Nanobody mutants against EthD, one change at a time

Q71 stands out on this target site: it is a polar glutamine on a helix whose neighbouring positions are mostly small, A72, A74, G75 and A77. Beside them lies a greasy patch of strand residues, I6, F97 and I99. Further along the helix the site turns polar and charged, with K80, D84 and H87 around V83. The target is EthD, the ethyl tert-butyl ether degradation protein, and the binder is a nanobody.

Target sequence: MAGAKIVVLYPRPKDIEAFDRIYHDEHVPMVGEKMSHKTKVVISKVVASPQGEPPFHLVVELYYKSMADLQASAGSAGGKETVDHAHEISTGGAPIFLITEEETLTF

Starting nanobody: QVQLQESGGGLVQAGGSLRLSCAASGNIYDLALMGWYRQAPGKEREFVAAILLNGNTSYADSVKGRFTISRDNAKNTVYLQMNSLKPEDTAVYYCASIFSNYWGQGTQVTVSS

Residues are numbered sequentially along each chain, not by an antibody scheme. Nothing here is measured in a lab: the structures are predicted, and each effect is called from how a structure prediction model rates the interface.

In the starting design, binder L33 (CDR1) packs against Q71, framework Y37 against G75, I98 (CDR3) against A74, and framework W103 against K80. Binder F99 (CDR3) fills the greasy patch, touching I6, A74, F97 and I99. This is the first current lead.

1. The first mutant carries F99Y, in CDR3. Computed binding goes down, and the lead stays. F99 sits among I6, A74, F97 and I99, while the model cannot place Y99 with confidence. Tyrosine keeps the ring but adds a polar hydroxyl, which probably suits these greasy neighbours poorly.

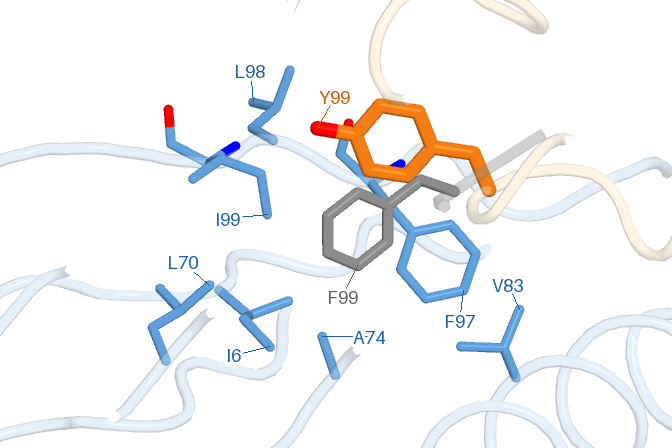
Close-up of F99Y, with the old side chain gray, the new one orange and target residues including I6, A74, F97 and I99 blue. Dashes in these pictures mark polar contacts in a single prediction; a bond that most other predictions lack is treated as absent in the text.

2. This mutant pairs L52Y in CDR2 with F99L in CDR3. It is less likely to bind, by the model, so the lead is unchanged. L52 has no steady target contact to lose, whereas F99 holds the greasy patch. Neither new side chain is placed reliably. Leucine is still greasy, so polarity does not account for the drop at 99, and the pair leaves the blame unassigned.

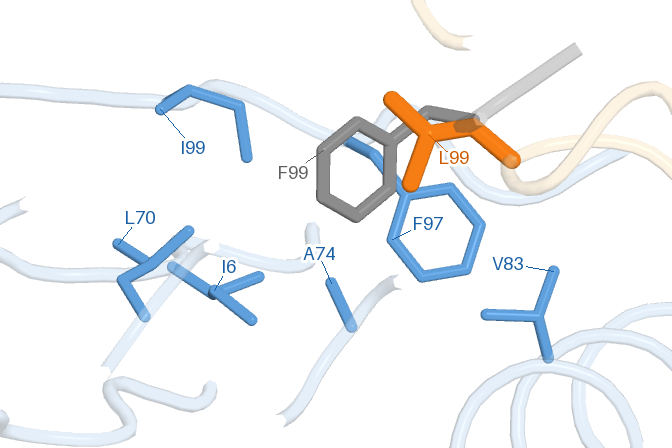
Close-up of F99L, with target residues including I6, A74, V83, F97 and I99.

3. Here the change is S58R, in CDR2. The predicted effect is negative, and the lead carries on as it was. S58 only grazes Q71, and the model gives no dependable position for R58. The likely problem is bulk: arginine is far larger than serine, and its charge finds no clear partner.

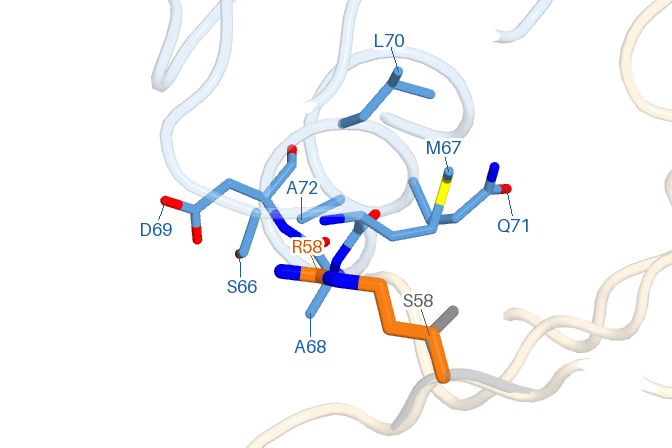
Close-up of S58R, laid onto the earlier design's pose, with target residues including M67, D69, Q71 and A72.

4. Y59L in CDR2 and F99N in CDR3 come together. Computed binding falls, and the mutant is set aside. Y59 makes no steady contact with the target, while F99 covers I6, A74, F97 and I99. Both replacements are placed without confidence. Small, polar asparagine is a doubtful substitute for phenylalanine in a greasy patch, though the pair does not isolate its effect.

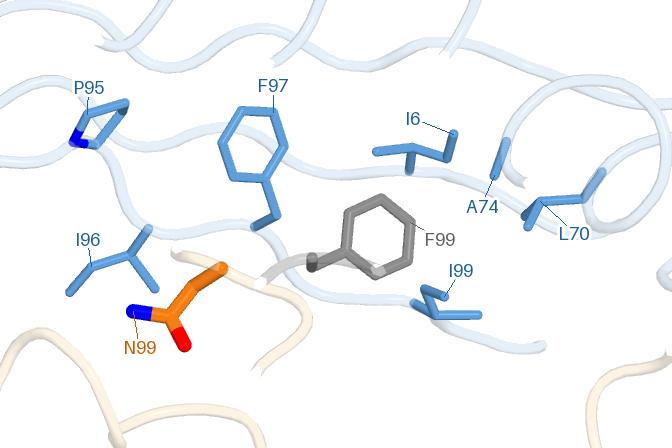
Close-up of F99N, with target residues including I6, A74, F97 and I99.

5. The next mutant joins S58F in CDR2 to F99M in CDR3. By the model it is less likely to bind, and the lead holds. S58 touches Q71 lightly and F99 fills the greasy patch; the modelled positions of F58 and M99 are both uncertain. Methionine is greasy too, so the bulk added at 58 may matter, but the two effects cannot be separated.

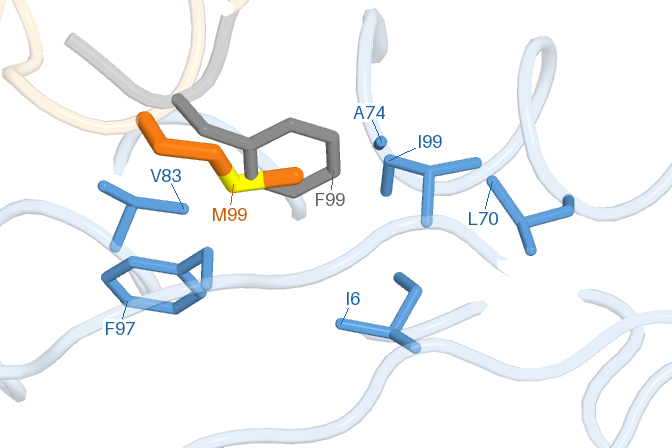
Close-up of F99M, with target residues including I6, A74, V83, F97 and I99.

6. A50Y changes a small residue of CDR2. The predicted effect is negative, so A50 remains in the lead. A50 has only a slight contact with Q71, and no trustworthy placement emerges for Y50. Tyrosine is much larger than alanine, and a lack of room is the probable reason.

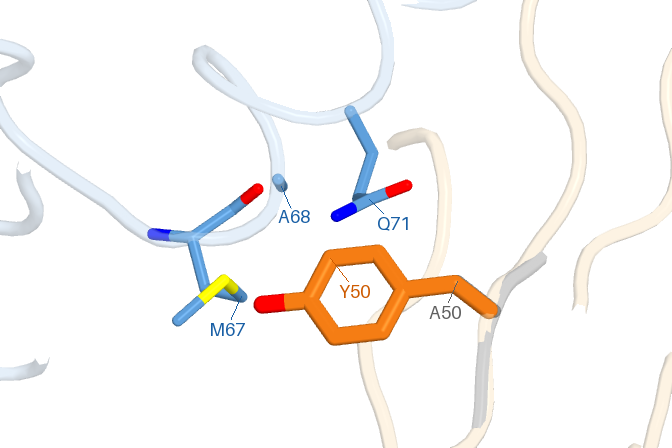
Close-up of A50Y, laid onto the earlier design's pose, with target residues M67, A68 and Q71.

7. A50Q in CDR2 is combined with F99Y in CDR3. Computed binding goes down again, and the lead is kept. A50 brushes Q71 and F99 packs into the greasy patch; the model is unsure where Q50 and Y99 go. Q50 brings extra size and Y99 a polar group, either of which could hurt. The share owed to Q50 is unknown.

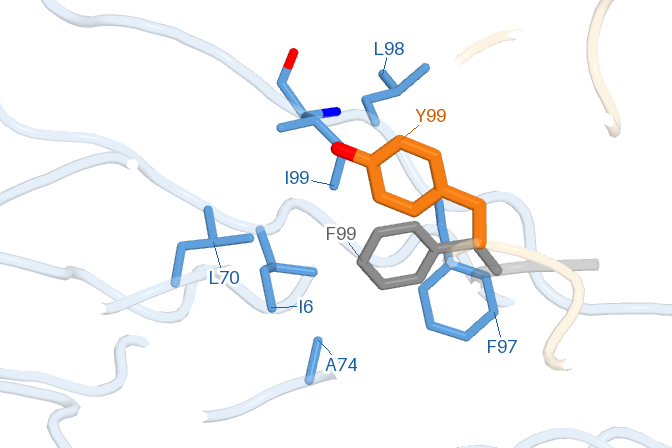
Close-up of F99Y, laid onto the earlier design's pose, with target residues including I6, A74, F97 and I99.

8. N56Q in CDR2 comes with N101Y in CDR3. Computed binding is about level with the lead, which stays in place. N56 has no steady contact, but Q56 hydrogen-bonds to target E101. N101 only skims K80 and D84, whereas the Y101 side chain hydrogen-bonds to the backbone of A74 and packs against K80 and V83. The pose also shifts, and S58 gains a hydrogen bond to Q71. Why these added contacts bring no predicted gain is not clear from the model.

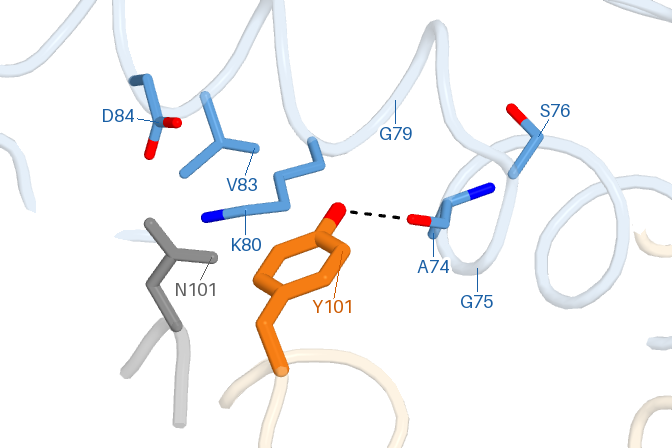
Close-up of N101Y, with target residues including A74, K80, V83 and D84.

9. This mutant has two lysines, S58K in CDR2 and F99K in CDR3. It is less likely to bind, by the model, and is not carried forward. The light touch of S58 on Q71 and the broad packing of F99 give way to side chains with no reliable placement. A charged lysine probably fits poorly beside I6, F97 and I99, though K58 may contribute to the loss.

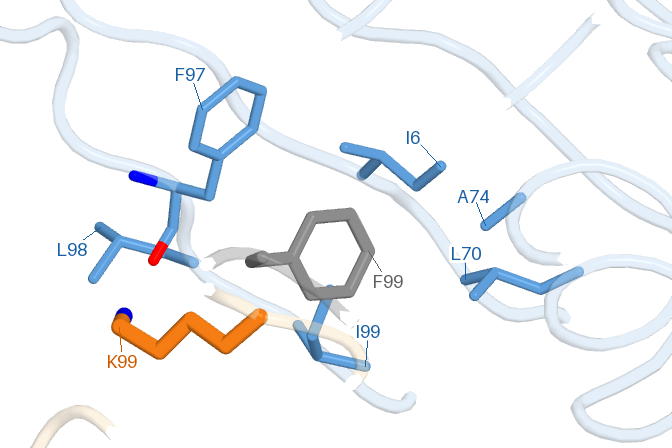
Close-up of F99K, laid onto the earlier design's pose, with target residues including I6, A74, F97 and I99.

10. L33M in CDR1 and Y59S in CDR2 arrive together. Computed binding goes up, and this mutant becomes the current lead. M33 packs on Q71 just as L33 does, and position 59 has no steady target contact before or after. The listed contacts therefore do not explain the gain, nor show which change brings it.

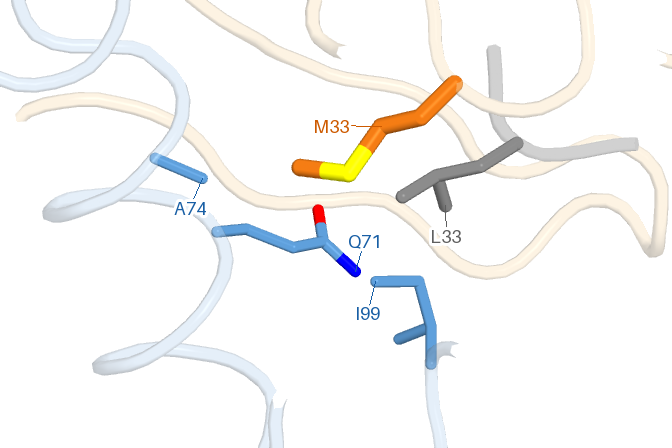
Close-up of L33M, with target residues Q71, A74 and I99.

11. N56S is a single change in CDR2. The predicted effect is close to nil, and N56 is retained. In the current lead N56 lightly touches Q71, and S56 does the same. Both side chains are small and polar, which may be why the swap matters so little.

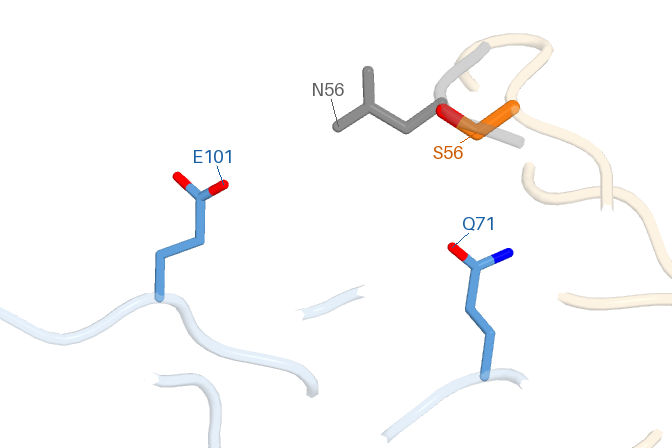
Close-up of N56S, with target residues Q71 and E101.

12. L52Y now stands alone, in CDR2. Computed binding goes up by a large margin, and the mutant takes over as the lead. L52 packs on M67 and Q71. Y52 gives up M67, keeps its packing on Q71 and adds a side-chain hydrogen bond to that residue's backbone; elsewhere, W103 gains a hydrogen bond to D84. Tyrosine can pack and hydrogen-bond at once, which leucine cannot, and that is a plausible source of the gain.

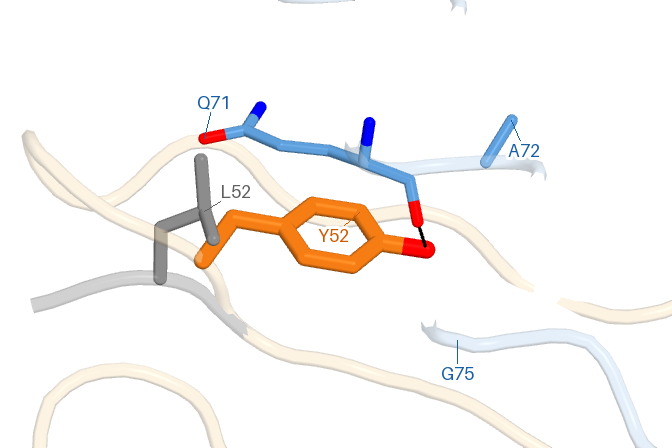
Close-up of L52Y, with the old binder laid onto the new pose and target residues Q71, A72 and G75.

13. I98G strips a side chain from CDR3. Computed binding drops steeply, and I98 stays in the lead. I98 packs on A74 and G75, but G98 makes only faint contact with K80 and V83. Y52 also loses its hydrogen bond to the Q71 backbone, and F99 its packing on I6. Glycine has no side chain to fill the space, so lost greasy contact is the likely cause.

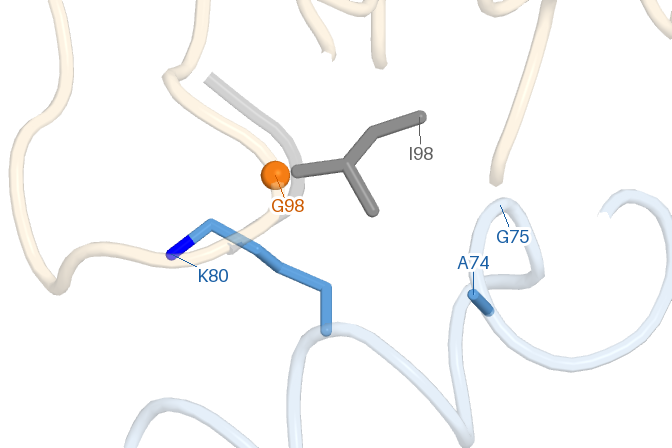
Close-up of I98G, with target residues A74, G75 and K80.

14. Y52Q and L53Y are neighbouring changes in CDR2. The predicted effect is strongly negative, and the lead is untouched. Y52 packs on Q71 and bonds to its backbone, while L53 just touches Q71 and I99. The model settles on no clear position for Q52 or Y53. Glutamine is polar but lacks the aromatic ring, which may cost packing on Q71; the part played by Y53 cannot be told apart.

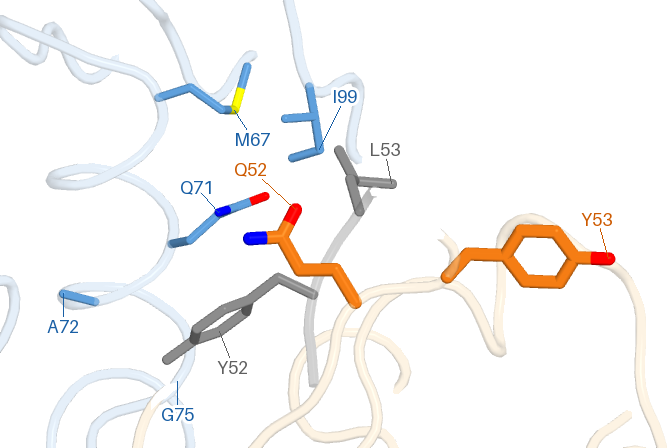
Close-up of Y52Q and L53Y, laid onto the earlier design's pose, with target residues including Q71, G75 and I99.

15. I98F and F99L sit side by side in CDR3. By the model this mutant is far less likely to bind, and the lead stays. I98 packs on A74 and G75; F99 packs on I6, A74, V83, F97 and I99, and its backbone hydrogen-bonds to H87. Neither F98 nor L99 is placed confidently. Phenylalanine may be too bulky beside the small A74 and G75, but the pair does not prove it.

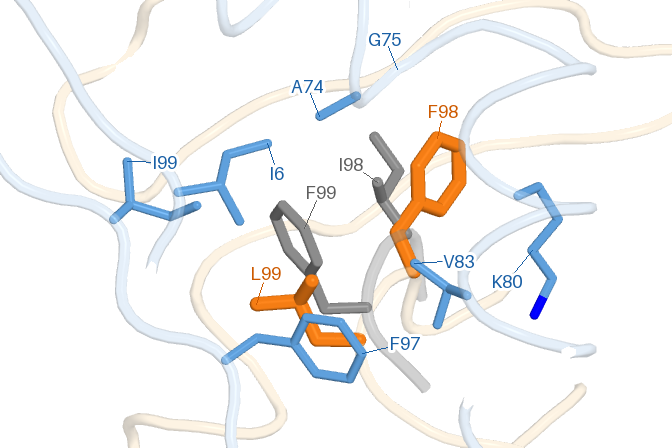
Close-up of F99L and I98F, with target residues including A74, G75, F97 and I99.

16. F99L is joined by S100T, also in CDR3. Computed binding goes up, and the mutant becomes the lead. L99 keeps A74, F97 and I99 but drops I6, V83 and the backbone bond to H87. T100 preserves the backbone hydrogen bond to K80 that S100 makes. N101 gains packing on D84, while F47 loses S76 and Y52 its bond to the Q71 backbone. With more contacts lost than gained, the list does not explain the improvement, and neither change can claim it alone.

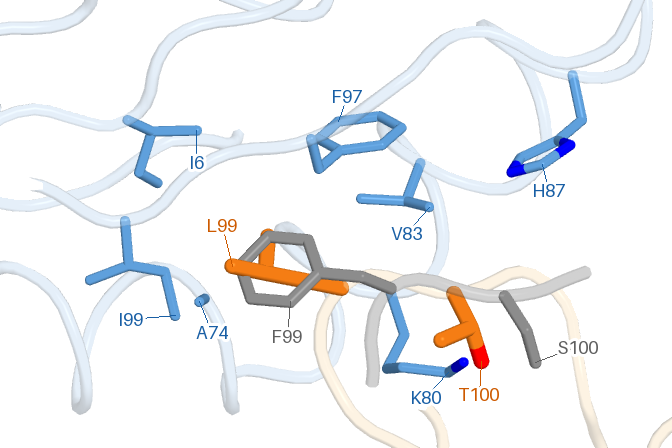
Close-up of F99L and S100T, with target residues including I6, A74, K80, H87, F97 and I99.

This last mutant is the overall best, predicted to bind far better than the starting design. It carries L33M, L52Y, Y59S, F99L and S100T.

Final sequence: QVQLQESGGGLVQAGGSLRLSCAASGNIYDLAMMGWYRQAPGKEREFVAAIYLNGNTSSADSVKGRFTISRDNAKNTVYLQMNSLKPEDTAVYYCASILTNYWGQGTQVTVSS

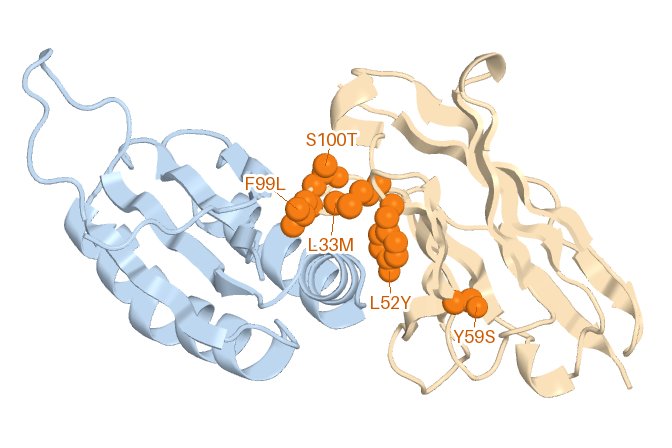
The whole final complex, with the target pale blue, the binder pale orange and the side chains that differ from the start shown as orange spheres.

What this target wants from a binder, as far as the predictions go, is a greasy centre with polar contacts around it. At 99 they favor a greasy side chain against A74, F97 and I99. Tyrosine alone lowers computed binding, and asparagine and lysine do so in pairs. Leucine depends on its company: it falls short beside L52Y in the starting design and beside I98F, yet belongs to the best mutant with S100T. At 98, isoleucine suits A74 and G75; glycine is strongly disfavored, and phenylalanine is doubtful.

Over Q71, the predictions favor tyrosine at 52, with methionine at 33 also packing there. Glutamine at 52 looks poor, though it is tested only alongside L53Y. Positions 50 and 58 are best kept small, since every larger residue tried there comes with a predicted loss, some of them in pairs. Position 56 tolerates serine.

At the charged end, W103 packs on K80 and hydrogen-bonds to D84, N101 packs on D84 and H87, and the backbones of S97 and T100 bond to K80. The predictions favor keeping this arrangement, and avoiding polar or charged groups in the greasy patch and bulk where the binder sits close to Q71.